# Mutational analysis of a minibinder against ribosomal protein bL21

The surface that the binder covers is formed mainly by β-strands, with hydrophobic side chains flanked by polar and charged ones. It belongs to bL21, a protein of the bacterial large ribosomal subunit. All structures and outcomes here come from computation, and no affinity has been measured.

Target sequence: MYAIVSIGGQQFKVEKERKIFVNRLKAKEGSTVDFDQVLMIDNDGEVKIGTPVIEGAKVTAKVLSHLKGDKVIVFKKKRRKGYRKKNGHRQYLSQIQIENIEG

Starting binder, 86 residues: DIRELLKKIILALKLLIRLLGDKDPELKKAIRDFDRNPEENPDKMIRALRRALRKRPSDDDDDVIVMVITALIRMAKRYKKMLANQ

Co-folded model of the target and the binder:
């Protein structure tokens, strides 16, 4: 059994107990969140499709961790030779674990 | 019920078109052709769906487009069988 759910403007395949990374959620680590933007559920070949979402369906997940966006730059000793930065590639993500798919 | 299955196919096709965005105009044409005449044999649409599936990497089990295409092929084959039994 899997569902396709929209989280943070992106679409994800979700299955019970799966861990995924999504755009940073406001909820605290350890809390449970519900997602109601369920686009499709495939229950062992029995397919439900939303118009555009399935009414009454939800995906429940536990927030496992957040990735911090801004890091404090630790200045090391003065050597600028070969300095390289990866600014602009930071992603503000949350790791969640899927607990339940209803619908 | 063949009408309920057709409704599901049409909804899943709309979802697929949204997920594809600007990609795969050949598949989108086949979908539009089916939508114009859904009582016709869906073989052309099924072939286009299989072709699109082969173009995508097989090592991404979490590919949302692959999941929708796979479900569509199953439903379209069932629809074809029900048409033949009318």

The binder meets the target chiefly through helices 1 and 4. Each trial mutates the binder and is compared with the reference, the best design up to that point.

## Trial 1. p.Leu11Trp

Leu11, in helix 1, rests against target Ile49 and Thr51. In the p.Leu11Trp variant, the predicted association is stronger than in the reference. Tryptophan keeps both contacts and reaches target Pro52, so its broad ring probably covers more of this loop. The variant becomes the reference.

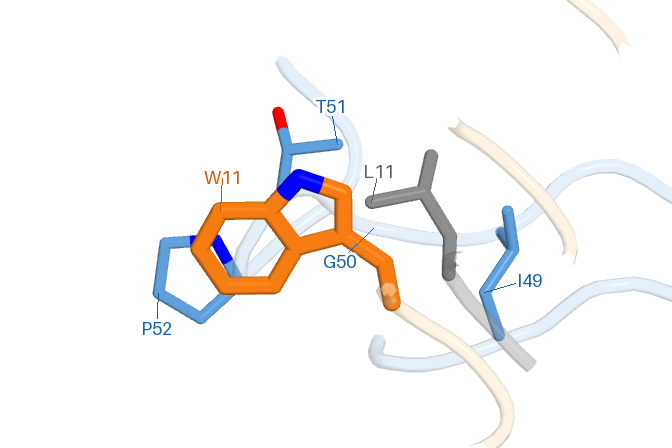
Mutation p.Leu11Trp beside target Ile49 to Pro52, with the old side chain in gray, the new in orange and target residues in blue. These views use one predicted model apiece and draw its polar contacts as dashes; the text goes by what most predictions agree on, which may be fewer bonds.

## Trial 2. p.Trp11Ala

Trp11 spans target Ile49, Thr51 and Pro52. The complex bearing p.Trp11Ala is predicted to be looser than the reference. Alanine reaches only Ile49, and binder Lys8 and Met67 also lose contacts. Reduced packing is the likely cost, and tryptophan stays.

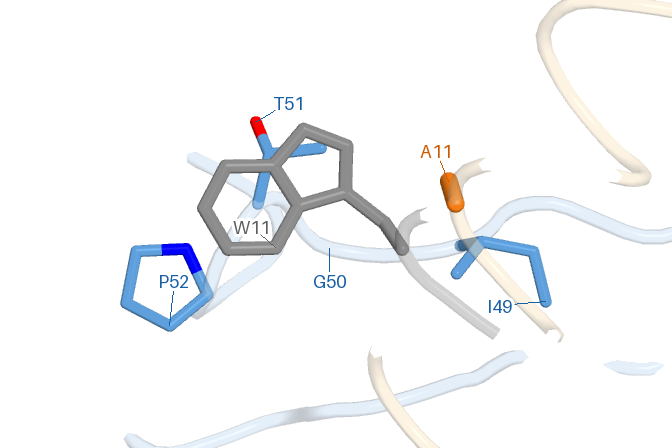
Mutation p.Trp11Ala beside target Ile49 to Pro52.

## Trial 3. p.Asp59Phe

Asp59 lies in the loop before helix 4 and has no lasting contact with the target. For p.Asp59Phe, predicted binding is unchanged. Phenylalanine finds no partner either, and the mutation is not kept.

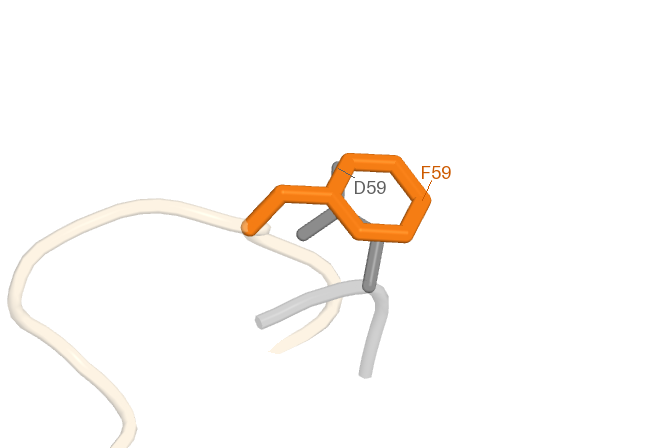
Mutation p.Asp59Phe, with the old binder laid onto the new pose and no target residue near enough to draw.

## Trial 4. p.Asp59Glu

The same unengaged aspartate is lengthened while keeping its charge. In the model, p.Asp59Glu makes binding no different. The extra methylene brings no stable contact, and aspartate remains.

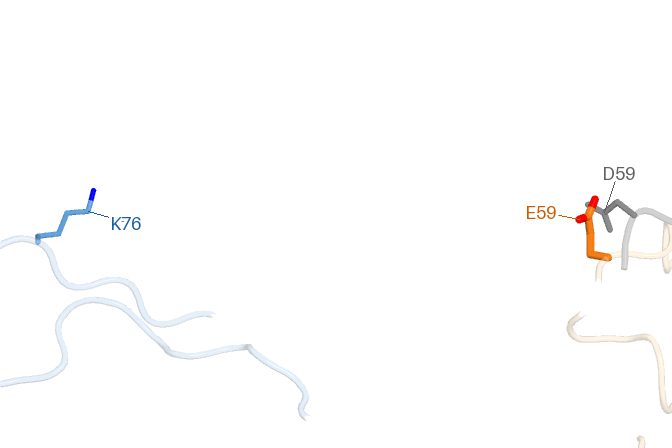
Mutation p.Asp59Glu with target Lys76.

## Trial 5. p.Asp59Gln and p.Val64Phe

Asp59 changes together with Val64, which sits early in helix 4 against target Ile4, Gln11, Phe12 and Lys13. Under these mutations, the interface is predicted to become far weaker. The binder cannot be placed reliably, so new contacts are unknown. Since position 59 has tolerated other residues, crowding by Phe64 is the likelier cause, although it is not isolated. Neither mutation is kept.

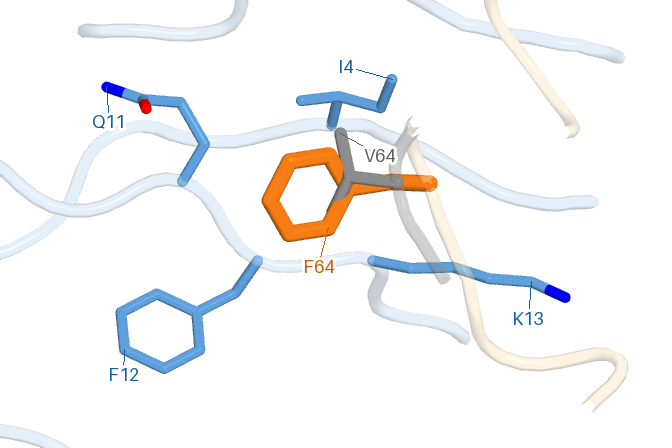
Mutation p.Val64Phe with target Ile4, Gln11, Phe12 and Lys13.

## Trial 6. p.Arg18His and p.Arg74Phe

Binder Arg18, in helix 1, grazes target Gln11 and Leu39, while Arg74, in helix 4, forms a salt bridge with target Asp42. Once both mutations are in the sequence, expected affinity is much lower. His18 hydrogen-bonds to Gln11, but Phe74 has no steady partner, and binder Lys8 and Met75 lose hold of target Val47. The missing salt bridge may matter most, though the effects cannot be separated. Both arginines stay.

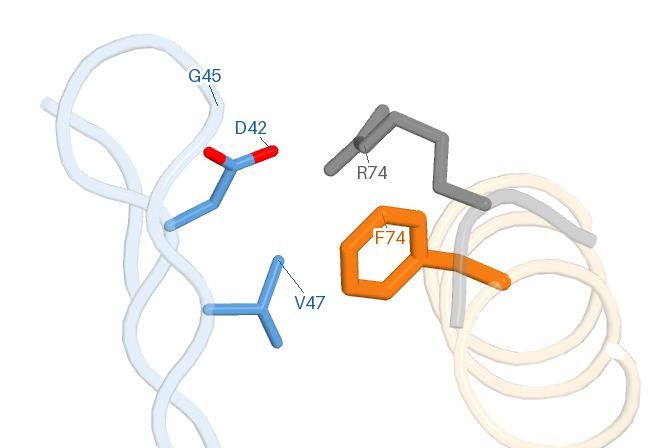
Mutation p.Arg74Phe with target Asp42, Gly45 and Val47.

## Trial 7. p.Lys8Glu

Lys8, in helix 1, hydrogen-bonds to the backbone of target Val47 and lies along Ile49. In the p.Lys8Glu variant, the modelled association is far weaker than in the reference. Glutamate only brushes Ile49, and binder Met67 loses several contacts. A carboxylate cannot donate a hydrogen bond and may be repelled by target Glu46, which pairs with Lys8 in the starting design. Lysine is retained.

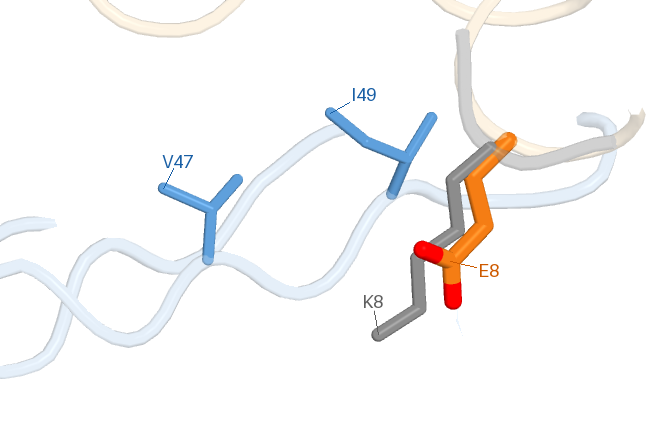
Mutation p.Lys8Glu with target Val47 and Ile49.

## Trial 8. p.Lys8Met and p.Met75Val

Lys8 contacts target Val47 and Ile49, and Met75, in helix 4, leans on Val47. The complex bearing both mutations is predicted to be looser than the reference. Both new side chains settle on Ile49 and leave Val47. Losing either the hydrogen bond or the packing there could be responsible, and the pair is discarded.

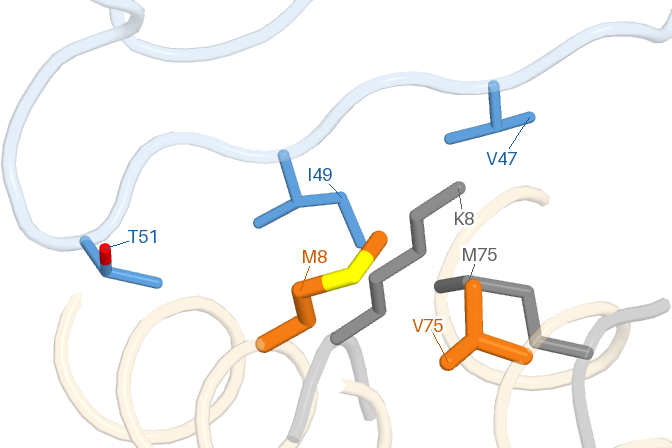
Mutations p.Lys8Met and p.Met75Val with target Val47, Ile49 and Thr51.

## Trial 9. p.Asp63Glu

Asp63, at the start of helix 4, makes no persistent contact with the target. For p.Asp63Glu, predicted binding improves on the reference. Glutamate lies against target Lys13 and forms a salt bridge with target Arg18, while binder Asp61 gives up a backbone hydrogen bond to Lys13. The added length probably brings the charge within reach of this basic patch. The variant becomes the reference.

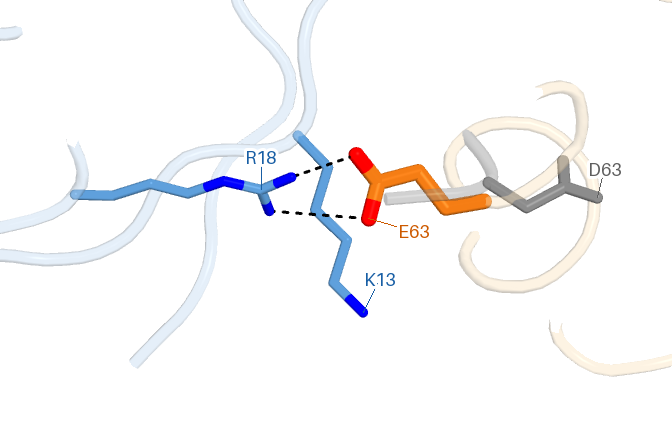
Mutation p.Asp63Glu with target Lys13 and Arg18.

## Trial 10. p.Trp11Ala

In the current reference, Trp11 touches target Thr51 and Pro52. Here, p.Trp11Ala makes predicted binding essentially no different. Alanine again contacts only Ile49. The contrast with trial 2 suggests that the ring matters less once Glu63 is present, although the contacts do not establish why. Tryptophan stays.

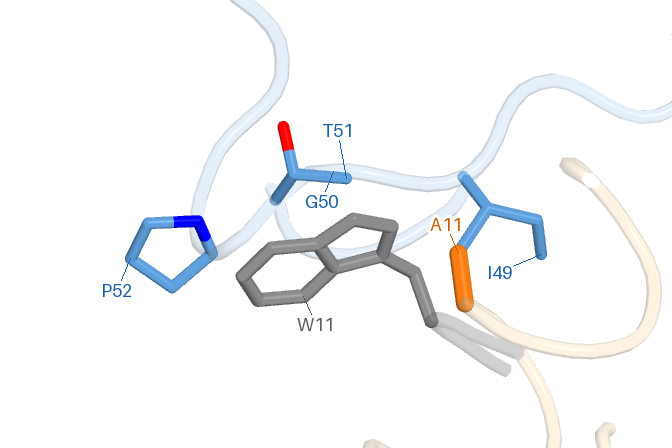
Mutation p.Trp11Ala beside target Ile49 to Pro52.

## Trial 11. p.Ala12Val and p.Asp59Phe

Ala12, in helix 1, faces target Ile49, while Asp59 is unengaged. Under these mutations, the modelled interface becomes far weaker. Val12 adds a contact with target Met40, but binder Lys8 loses its hydrogen bond to Val47. Phe59 remains free and was neutral alone in trial 3, which points to the branched valine shifting a closely fitted helix. Both mutations are dropped.

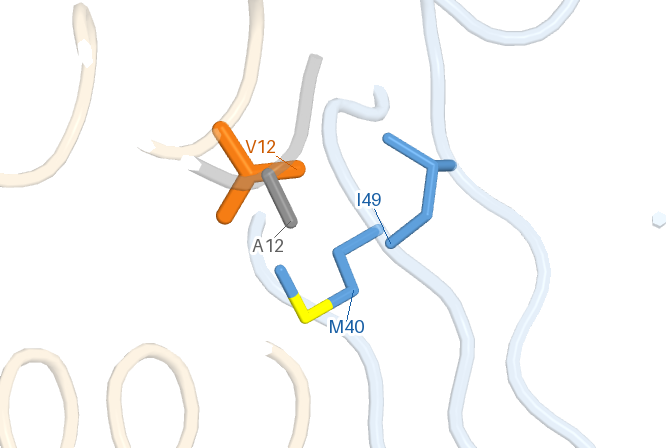
Mutation p.Ala12Val with target Met40 and Ile49.

## Trial 12. p.Arg50Glu

Arg50, in helix 3, has no regular partner on the target. Once p.Arg50Glu is in the sequence, computed affinity is about the same. Glutamate is equally uninvolved, probably because the position lies away from the interface. The reference stands.

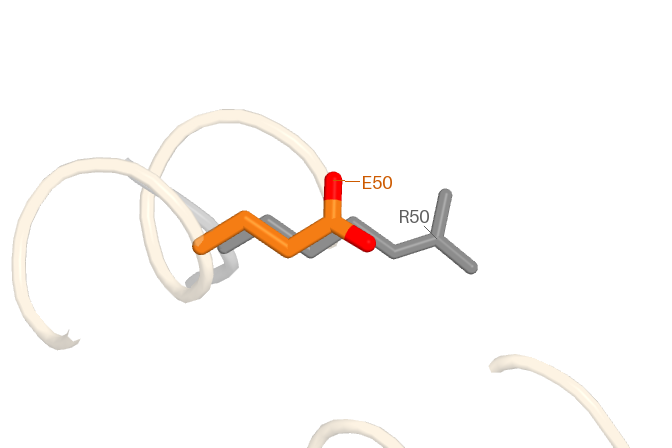
Mutation p.Arg50Glu, with no target residue near enough to draw.

## Trial 13. p.Val64Leu

Val64 nestles among target Ile4, Gln11, Phe12 and Lys13. In the p.Val64Leu variant, the predicted association is weaker than in the reference. Leucine touches the same residues, and binder Met75 gains target Ile49. The contacts alone do not explain the decline, but a site with little spare room would also fit trial 5. Valine is kept.

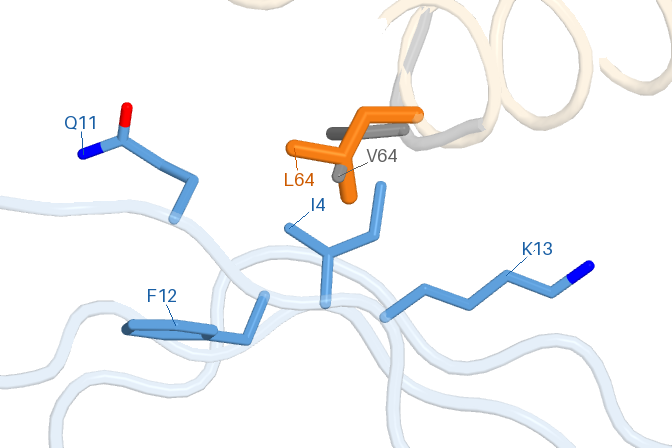
Mutation p.Val64Leu with target Ile4, Gln11, Phe12 and Lys13.

## Trial 14. p.Ala12Glu

The methyl group of Ala12 meets target Ile49. The complex bearing p.Ala12Glu is predicted to be far looser than the reference. Glutamate still touches Ile49, but the surroundings rearrange as in trial 11: binder Ala71 gains target Met40, Met75 gains Ile49, and Lys8 loses its hydrogen bond. Size is the likely shared cause, perhaps compounded by placing a charge on a hydrophobic surface. Alanine remains.

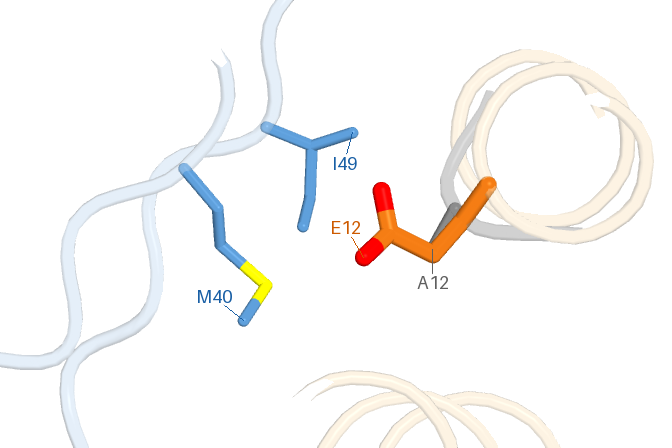
Mutation p.Ala12Glu with target Met40 and Ile49.

## Trial 15. p.Val64Pro

Val64 contacts target Ile4 and the stretch from Gln11 to Lys13. For p.Val64Pro, predicted binding is about level with the reference. Proline retains only Ile4 and Phe12, which may be enough; it is also compact and often tolerated in the first turn of a helix. It is not carried forward.

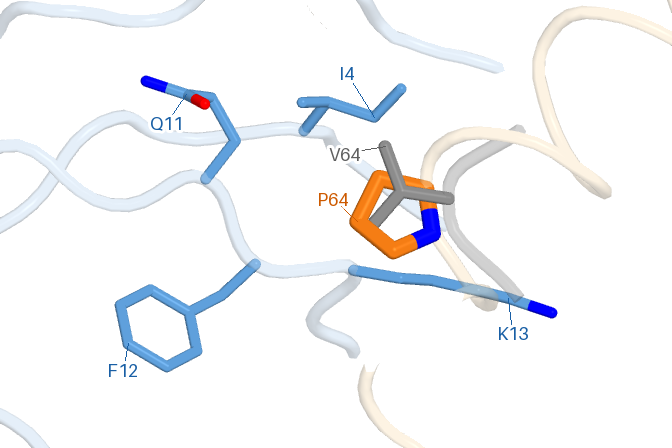
Mutation p.Val64Pro with target Ile4, Gln11, Phe12 and Lys13.

## Trial 16. p.Leu19Ile

Leu19, in helix 1, rests on target Gln11. In the model, p.Leu19Ile makes binding no different. Isoleucine preserves the contact, suggesting that branching matters little here, and leucine stays.

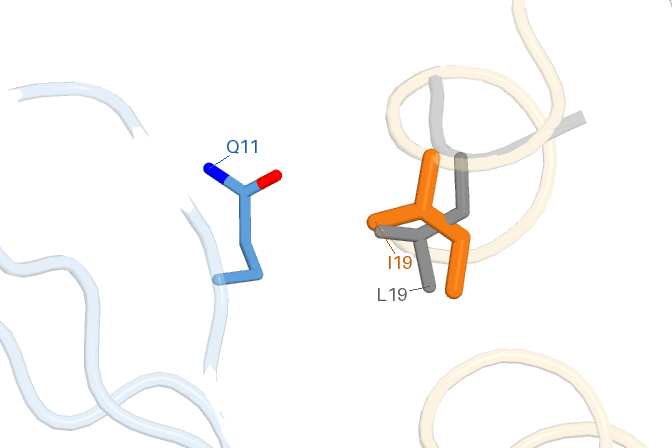
Mutation p.Leu19Ile with target Gln11.

## Trial 17. p.Ala12Phe and p.Asp59Tyr

Ala12 sits against target Ile49, and Asp59 has no steady contact. Under these mutations, the interface is expected to become far weaker. Binder Phe12 touches target Leu39 and Ile49, while Tyr59 stays free. Binder Lys8 moves its hydrogen bond from Val47 to Ile49, and Trp11 and Leu15 change partners. Bulk at position 12 probably displaces helix 1, though this pair does not isolate it. Neither mutation is adopted.

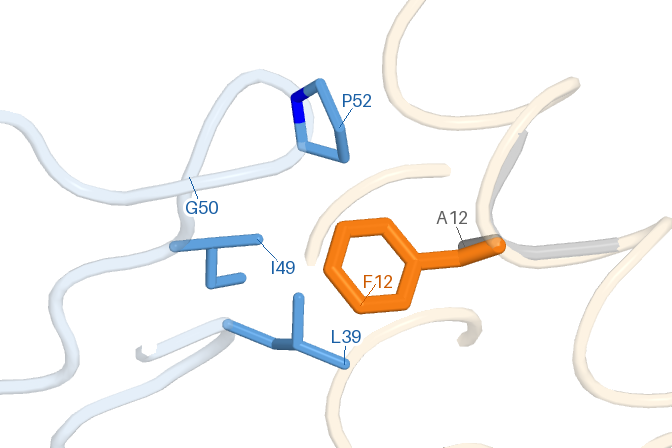
Mutation p.Ala12Phe with target Leu39, Ile49, Gly50 and Pro52, the old binder laid onto the new pose.

## Trial 18. p.Arg18Glu

Binder Arg18 only skims target Ser6, Gln11 and Leu39. Once p.Arg18Glu is in the sequence, predicted affinity is essentially unchanged. Glutamate makes no lasting contact, so the position appears peripheral, adding to the suspicion that Phe74 causes the decline in trial 6. The reference stands.

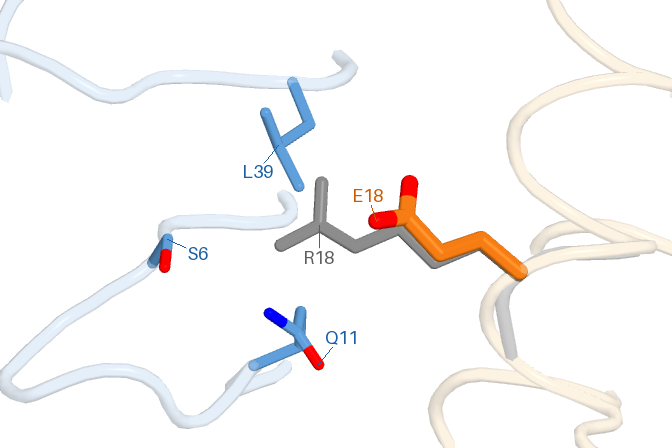
Mutation p.Arg18Glu with target Ser6, Gln11 and Leu39.

## Trial 19. p.Met67Ala and p.Ala71Val

In helix 4, Met67 spreads over target Tyr2, Ala3, Ile4, Lys13 and Met40, and Ala71 touches Val47. In the double variant, the predicted association is stronger than in the reference. Ala67 keeps only Tyr2, while Val71 contacts both Met40 and Val47, and binder Val68 also reaches Met40. Redistributing bulk may seat the helix better, but neither mutation can be credited alone. Both are carried forward.

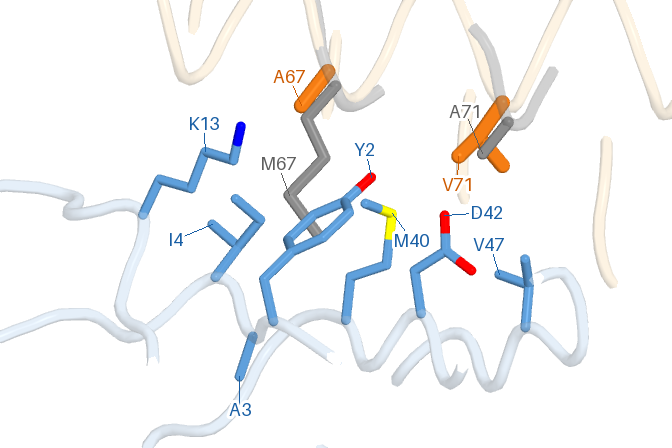
Mutations p.Met67Ala and p.Ala71Val with target Tyr2, Ala3, Ile4, Lys13, Met40, Asp42 and Val47.

## The resulting design

The best design combines p.Leu11Trp, p.Asp63Glu, p.Met67Ala and p.Ala71Val. Its interface is modelled with confidence, and its predicted binding is far better than that of the starting binder.

Final sequence: DIRELLKKIIWALKLLIRLLGDKDPELKKAIRDFDRNPEENPDKMIRALRRALRKRPSDDDDEVIVAVITVLIRMAKRYKKMLANQ

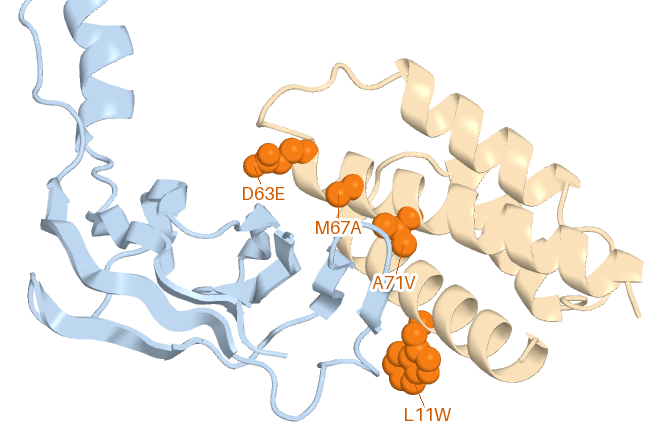
The final complex, with the target in pale blue, the binder in pale orange and side chains differing from the start as orange spheres.

## What the target asks of a binder

The predictions favor close hydrophobic packing bordered by polar anchors. In helix 1, they favor lysine at position 8, donating a hydrogen bond to the backbone of target Val47, and a small alanine at 12 against Ile49. Binder Leu15 and Leu19 cover target Leu39 and Gln11. Tryptophan suits position 11, over the target's Thr51 and Pro52, although its advantage over alanine fades alongside Glu63.

In helix 4, they favor glutamate at 63 for target Lys13 and Arg18, and a compact valine or proline at 64 against Ile4 and Phe12. The pairing of Ala67 with Val71 is preferred, with the latter covering target Met40 and Val47. Arg74, opposite target Asp42, appears worth keeping, although it is never changed alone.

Binder positions 18, 50 and 59 seem permissive, with no predicted gain from the residues tried. The changes to avoid are enlarging position 12 or 64, placing an acid at 8, and otherwise disturbing the hydrogen bond from Lys8 to target Val47, whose loss repeatedly accompanies weaker predicted binding.